# Side-chain replacements in a minibinder against the PTS system lactose-specific EIIA component

The target is the PTS system lactose-specific EIIA component from the Terrabacteria group.

Target sequence: MSDEEVTGMDYEDSESVMTSFQIIATAGDARSNAFQALKAAKQGDYQMADELMAKFNEGSVESHNQQTALLTKEAQGDHTPVDVLLVHAQNHLMTSMLAGELIQELIDLHKELDELKTQVSAQAAAQDQ

Starting binder sequence: SSKEENRKLIDELVERFKEAAQAALEDIESDPDVSEEQVATARFLKEYQIIAVENDLRHLENKTPEEIRAKFEKDLQLWKRVMRAVKNSQ

Co-folded model of the target and the binder:
Amino acid sequence: MSDEEVTGMDYEDSESVMTSFQIIATAGDARSNAFQALKAAKQGDYQMADELMAKFNEGSVESHNQQTALLTKEAQGDHTPVDVLLVHAQNHLMTSMLAGELIQELIDLHKELDELKTQVSAQAAAQDQ
Amino acid sequence: SSKEENRKLIDELVERFKEAAQAALEDIESDPDVSEEQVATARFLKEYQIIAVENDLRHLENKTPEEIRAKFEKDLQLWKRVMRAVKNSQ
């Protein structure tokens, strides 16, 4: 090892490391799509918000499939070593999923609010007849 | 030999990756909106990424130069996505 050692990680575990990085990257992309969807919804562009949430859902499925592969190996008795990198990757996955779920609720609320605003405006106009 | 030429190519690509990873870390370290915890995370991930990329490329010594370069590009793009995820996690 060089004088910049990674915390005891065996170089032969690089495939596990790359899997963890893939989880981080995929979860991060999904999270980014969800936050961009919220921004679009705030601007009233619900078509764009829905398209971006579809991308979040695709990324969420991909990240979940990567996690499921690890769980399948575990169930078969092939235990994946747990290290700080894997834990960090799981944190990215879980927080990104929660963020997307909450963002979908916020988008739905924003849509409902806009519908109510339209109804109130229509009622006000009708009463002024 | 083609194998010896591939070893030289891999050496060059590993050094280029190390340079790119260091430049990205310095960019994160200099960003006033990035927390000390995000910087620590980026430094930690950089070290793992460098080791993993070197291992990936060394395992391709018997492949074509095109295959080696394609793997390097995939790894570089993955690293960029990872660092973006870290920077945006706050």

All structures and binding outcomes here are computed predictions, with no affinity measurements behind them.

## Round 1: Y48V/R81M

Binder Y48, on helix 2, rests against target M9, V17, F21 and L85. Binder R81, on helix 3, touches target A25 and forms a salt bridge with target D29. With both replaced, predicted binding is much weaker, and the starting design remains the parent sequence.

The variant cannot be placed reliably on the target. Valine offers less surface than tyrosine, and methionine lacks arginine's charge, so either loss could contribute.

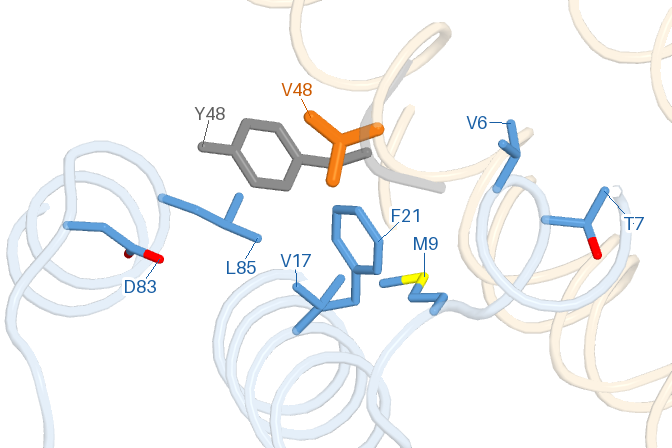
Y48V is shown with the old side chain in gray, the new one in orange, and target V6, T7, M9, V17, F21, D83 and L85 in blue. Throughout, dashed lines are the polar contacts of just the one model drawn; the text follows the consensus of the predictions, so the two can differ.

## Round 2: Y48L

Leucine replaces the same binder tyrosine, removing the ring that lies against target M9, V17, F21 and L85. Predicted binding is about the same, and the replacement is not kept.

The leucine still reaches target F21 and L85. Elsewhere, binder H59 gains target Y11, while binder F44 loses target V84 and L85. An aromatic ring appears dispensable at position 48.

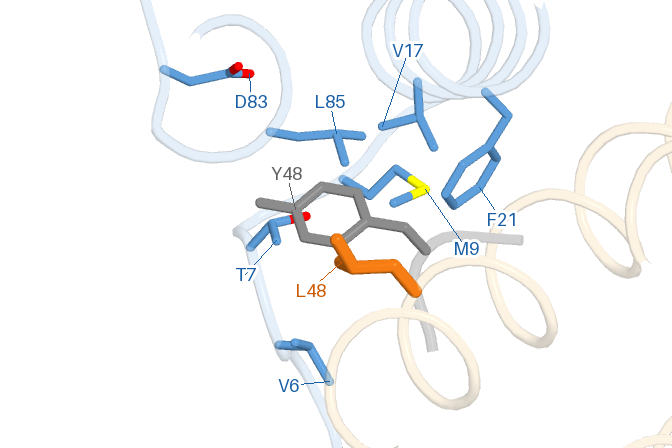
Y48L is shown among target V6, T7, M9, V17, F21, D83 and L85.

## Round 3: L45Y

Binder L45, on helix 2, contacts target F21 and H88. Tyrosine here leaves predicted binding essentially unchanged, so the parent sequence stands.

The ring touches target F21, I24, L85 and H88 and hydrogen bonds to that histidine. Binder H59 gains target Y11, but binder T41 loses target H88. A richer set of local contacts need not yield a net advantage.

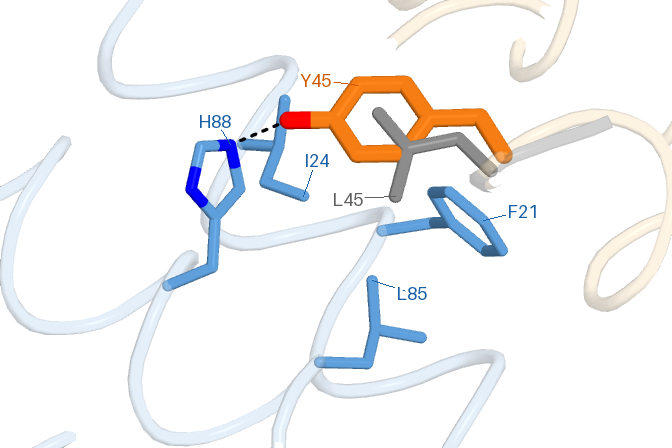
L45Y appears beside target F21, I24, L85 and H88.

## Round 4: R81K

Lysine preserves the positive charge of binder R81, which lies against target A25 and pairs with target D29. The replacement is predicted to impair binding and is dropped.

No dependable bound arrangement emerges. Charge alone seems insufficient: arginine reaches farther, and its flat guanidinium group can engage both oxygens of a carboxylate.

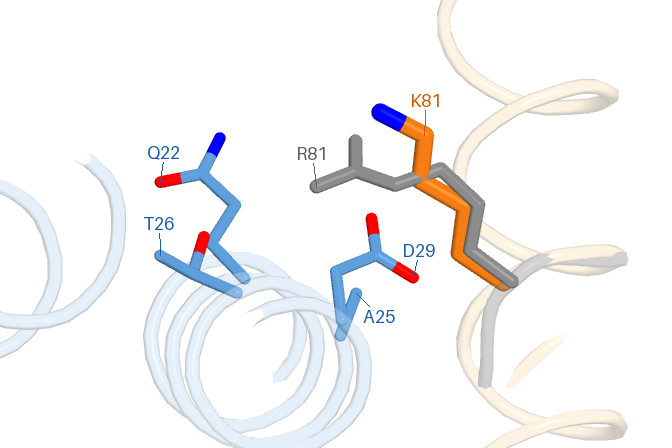
R81K is drawn with target Q22, A25, T26 and D29.

## Round 5: V82Y

Binder V82, on helix 3, sits against the hydrophobic target residues F21 and I24. The tyrosine variant is a far poorer predicted binder and is discarded.

Its position on the target is uncertain. A plausible inference is that the large ring cannot fit the space that valine occupies.

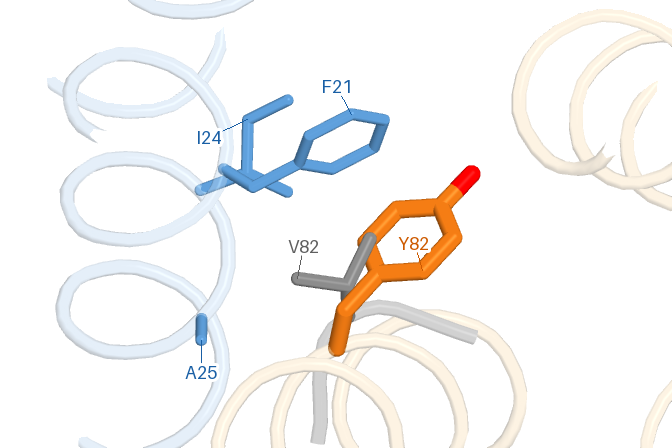
V82Y is shown next to target F21, I24 and A25.

## Round 6: F44Q/R81V

Binder F44, on helix 2, contacts target V84 and L85, while binder R81 meets target A25 and D29. Glutamine and valine at these respective positions make predicted binding much weaker, and neither is retained.

There is no trustworthy complex to inspect. Glutamine makes a hydrophobic contact polar, and valine cannot form the salt bridge, but their costs cannot be separated.

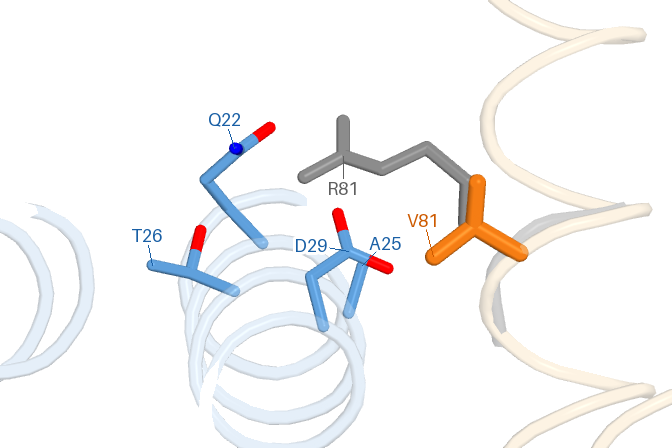
R81V, overlaid on the parent's pose, is shown with target Q22, A25, T26 and D29.

## Round 7: V82I

Isoleucine adds just one methylene group to binder V82, where it meets target F21 and I24. This is predicted to impair binding severely, so valine stays.

The variant has no reliable docking position. Because isoleucine preserves valine's hydrophobicity and branching, this result and that of V82Y suggest a tight size limit.

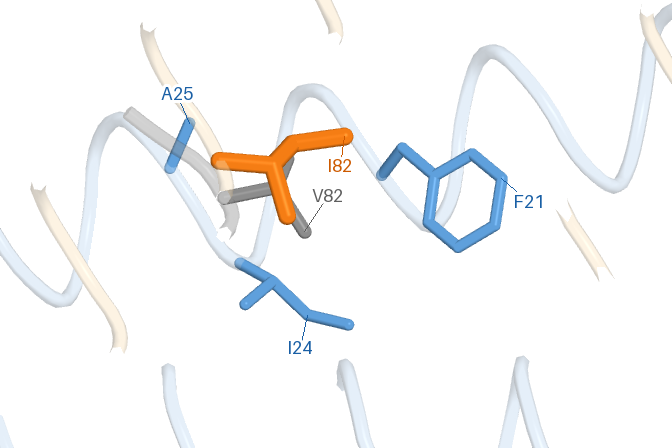
V82I appears with target F21, I24 and A25.

## Round 8: E54Y/N55W

Two aromatic residues enter binder helix 2. E54 has no persistent target contact, while N55 touches target Y11 and S14 and hydrogen bonds to the serine. Predicted binding is far weaker, and the pair is rejected.

No bound geometry is well defined. Adjacent bulky rings may crowd the interface, or the lost polar groups may matter, but neither replacement is tested alone.

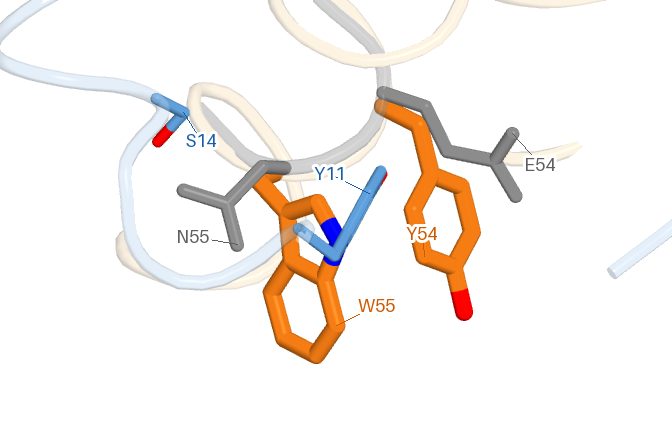
E54Y/N55W, overlaid on the parent's pose, is drawn with target Y11 and S14.

## Round 9: Q49G

Binder Q49, on helix 2, presses against target F21, and glycine removes its side chain entirely. Predicted binding is stronger, and Q49G enters the parent sequence.

The glycine only grazes target F21. Binder W79 now meets that ring, and binder H59 meets target Y11, while binder L45 loses target H88 and binder Y48 loses target F21. Although glycine usually destabilizes helices, here it probably makes room for the target's phenylalanine.

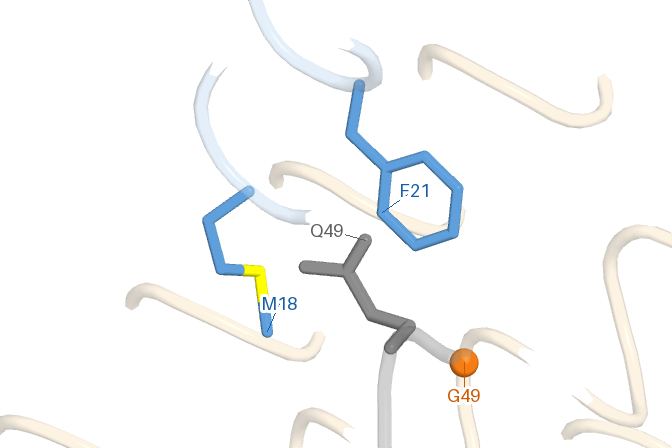
Q49G is shown beside target M18 and F21.

## Round 10: Y48L/I51K

In the new parent sequence, binder Y48 contacts target M9 and V17, and binder I51, a turn along helix 2, contacts target T7 and M9. The double replacement is predicted to improve binding, and both changes are carried forward.

Binder L48 lies against target V17 and L85, while binder K51 only brushes target T7 and M9. Binder F44 and L45 lose their packing with target L85 and F21, respectively. Lysine may suit a partly exposed site. Y48L was neutral earlier, but in a different background, so the credit cannot go to I51K alone.

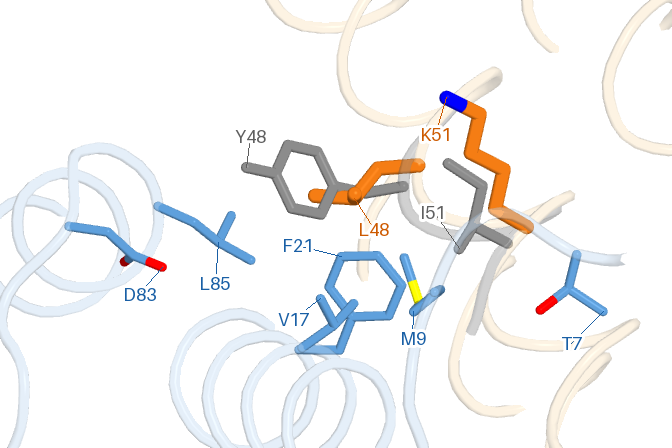
Y48L/I51K appears among target T7, M9, V17, F21, D83 and L85.

## Round 11: T41S/R81Q

Binder T41, on helix 2, touches target H88, and binder R81 still contacts target A25 and pairs with target D29. The serine and glutamine variant is a poorer predicted binder and is set aside.

Binder S41 scarcely reaches target H88. Binder Q81 keeps target A25 and hydrogen bonds to target D29. Trading a salt bridge for a neutral hydrogen bond may outweigh the packing gained elsewhere, although the missing threonine methyl could also matter.

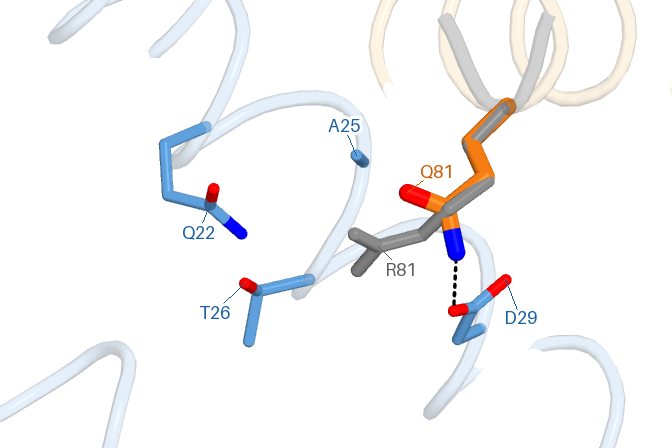
R81Q is shown with target Q22, A25, T26 and D29.

## Round 12: N55F

Binder N55, now resting against target S14, becomes phenylalanine. Predicted binding hardly changes, and asparagine remains.

The ring spreads across target D3, T7, M9, D10, Y11 and S14, while binder D75 loses target M18. Much of the covered surface is polar, which may explain why a hydrophobic ring earns nothing there.

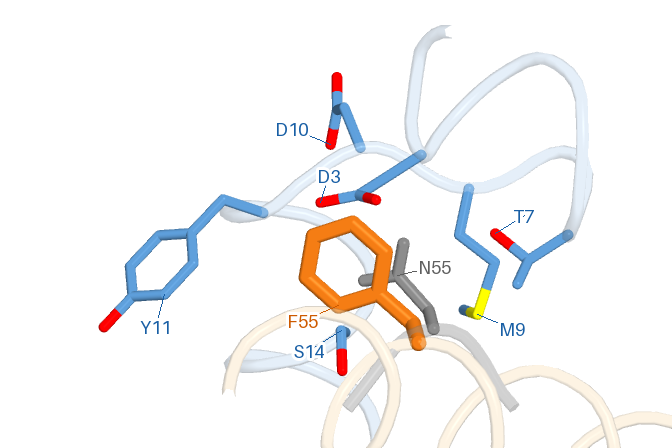
N55F is drawn among target D3, T7, M9, D10, Y11 and S14.

## Round 13: L45Y/W79F

At this stage binder L45 only skims target F21 and L85, and binder W79, on helix 3, has marginal contact with target F21. Replacing them with tyrosine and phenylalanine gives a better predicted binder, which becomes the parent sequence.

Binder Y45 fits against target F21, I24 and L85 and hydrogen bonds to target H88, while binder F79 remains at the fringe of target F21. Binder T41 loses target H88, and binder L48 loses target L85. Tyrosine plausibly fills space that leucine no longer covers. However, L45Y was neutral in round 3, so the gain may depend on W79F, the intervening replacements, or both.

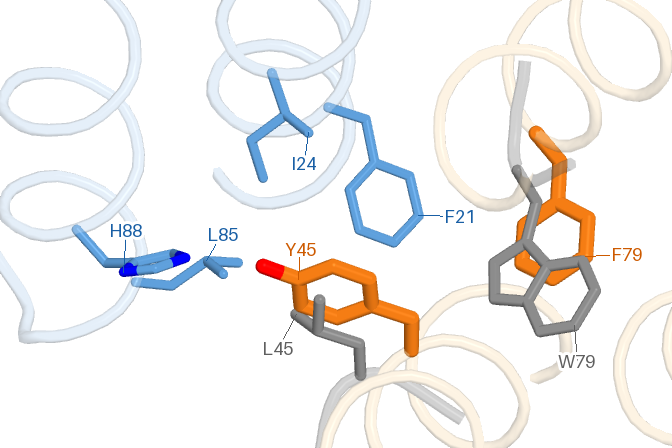
L45Y/W79F is shown with target F21, I24, L85 and H88.

## Round 14: N55K

Binder N55 now touches and hydrogen bonds to target T7 and S14, and also bonds to the backbone of target D10. With lysine, predicted binding is about level, and the parent sequence is retained.

The lysine makes only glancing contact with target S14, and binder E54 loses target T7. The asparagine's hydrogen bonds seem to add little, perhaps because water can satisfy the same groups.

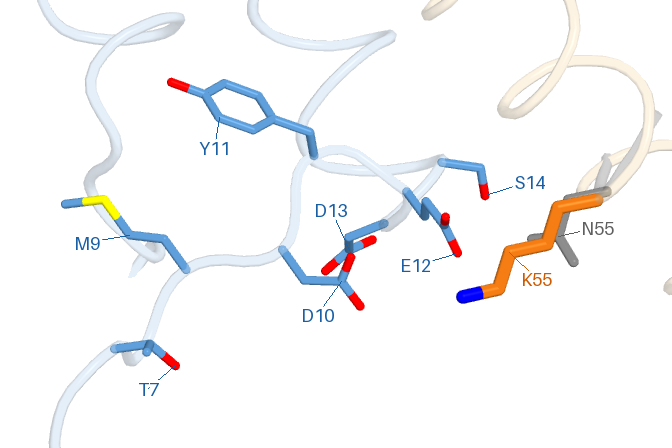
N55K appears near target T7, M9, D10, Y11, E12, D13 and S14.

## Round 15: R81N/A85P

Both replacements fall in binder helix 3, where R81 engages target A25 and D29, and A85 lightly touches target I24, G28 and H92. Together they are predicted to impair binding greatly and are not adopted.

Binder N81 lacks the salt bridge and hardly reaches target A25, and binder P85 has no lasting target contact. The backbone hydrogen bond between binder N88 and target R31 also disappears. Asparagine is short and neutral, and proline may distort the helix, so either could be responsible.

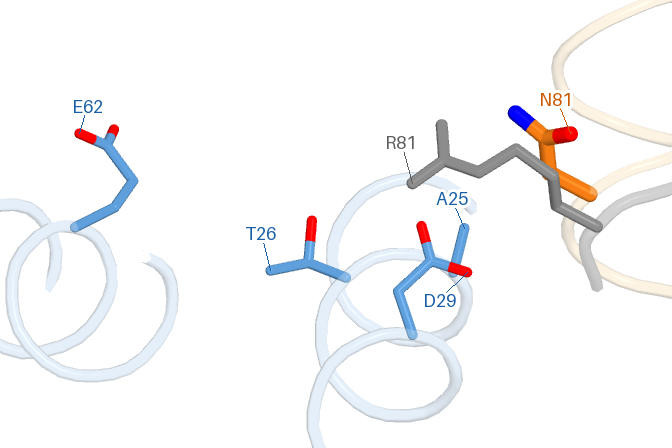
R81N is drawn with target A25, T26, D29 and E62.

## Round 16: E54A/N88S

Binder E54 lies against target T7, and binder N88, near the end of helix 3, makes a backbone hydrogen bond with target R31. Shortening both side chains has no appreciable effect on predicted binding, and the parent sequence stands.

Binder A54 has no steady partner, and binder N55 stops packing against target T7. Binder S88 preserves the bond to target R31, as is reasonable for a main-chain interaction. Neither original side chain appears essential.

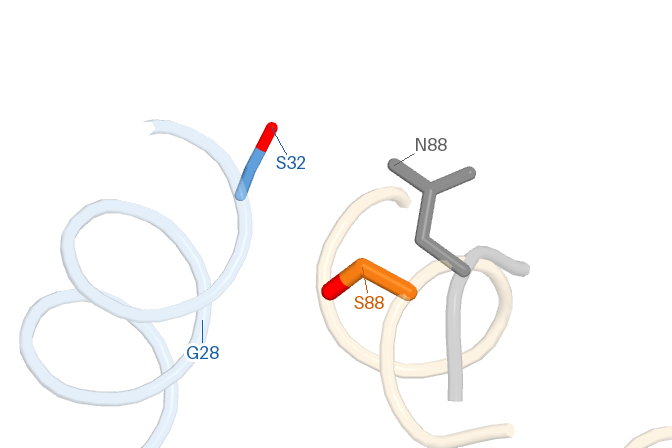
N88S is shown beside target G28 and S32.

## Round 17: N55L

Leucine resembles binder N55 in size but cannot reproduce its side-chain hydrogen bonding around target T7, D10 and S14. The variant is a comparable predicted binder and is not carried forward.

The leucine contacts target M9, D10 and S14, while binder E54 loses target T7. With phenylalanine, lysine and leucine all neutral, position 55 appears tolerant of varied chemistry.

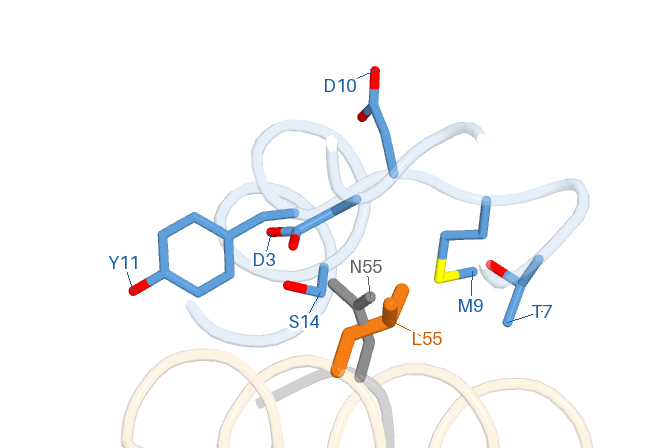
N55L appears among target D3, T7, M9, D10, Y11 and S14.

## Round 18: H59N/A85W

Binder H59, on helix 2, contacts target D3 and Y11, while binder A85 sits just within reach of target I24, G28 and H92. With asparagine and tryptophan in their places, predicted binding is much weaker, and both are dropped.

Binder N59 makes no consistent contact. Binder W85 lies against target G28 and R31, but the bond from binder N88 to target R31 is lost, as is the packing of binder E54 and N55 on target T7. Tryptophan may wedge the helices apart, though losing the histidine could also contribute.

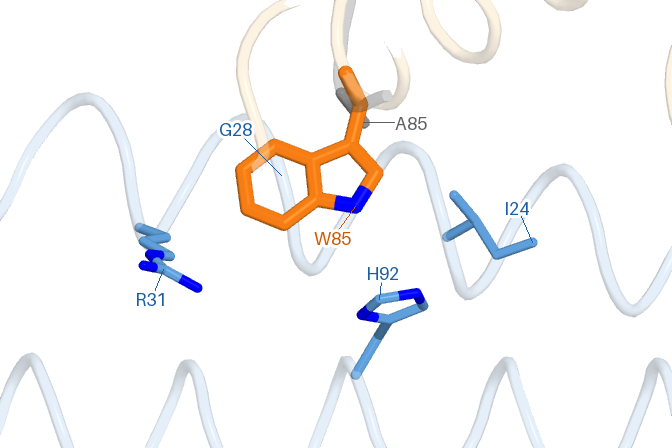
A85W is shown with target I24, G28, R31 and H92.

## Round 19: G49E

Glutamate restores a long side chain at binder G49, which has only faint contact with target F21. Predicted binding is far weaker, so glycine stays.

The variant cannot be positioned with confidence. Glutamate probably brings back the crowding inferred for glutamine and adds the cost of burying a charge beside a hydrophobic ring.

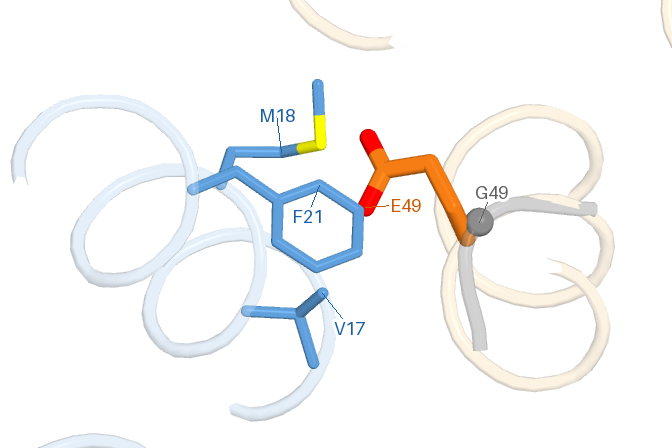
G49E, overlaid on the parent's pose, is drawn with target V17, M18 and F21.

## The resulting design and what the predictions favor

The best design is the parent sequence from round 13, carrying L45Y/Y48L/Q49G/I51K/W79F. Its predicted binding is far stronger than that of the start, and its interface is modelled with confidence.

Final binder sequence: SSKEENRKLIDELVERFKEAAQAALEDIESDPDVSEEQVATARFYKELGIKAVENDLRHLENKTPEEIRAKFEKDLQLFKRVMRAVKNSQ

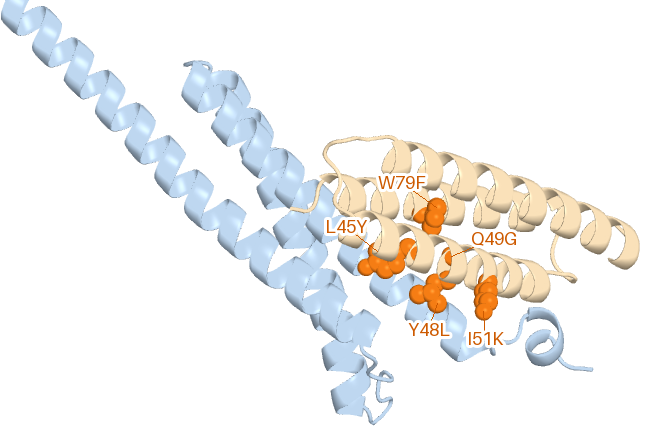
The whole final complex shows the target in pale blue and the binder in pale orange, with side chains that differ from the start as orange spheres.

The predictions favor a close hydrophobic fit around target F21, supplied by binder Y45, L78 and V82, with the tyrosine also hydrogen bonding to target H88. Binder L48 and A52 extend this surface over target V17. Leaving space appears equally important: glycine is preferred to glutamine or glutamate at binder position 49, and valine to isoleucine or tyrosine at 82. Binder L48 with K51, and Y45 with F79, are supported as pairs.

At target D29, the predictions favor arginine at binder position 81, joined in the final model by a salt bridge from binder R84. Every variant lacking R81 is a poorer predicted binder, although only lysine was tested alone. Binder position 55 is more permissive, and positions 54 and 88 tolerate smaller residues.

The predictions argue against added bulk at binder positions 49 and 82 and against giving up R81. On the less direct evidence of paired replacements, they also disfavor proline or tryptophan at binder position 85 and neighboring large aromatics at 54 and 55.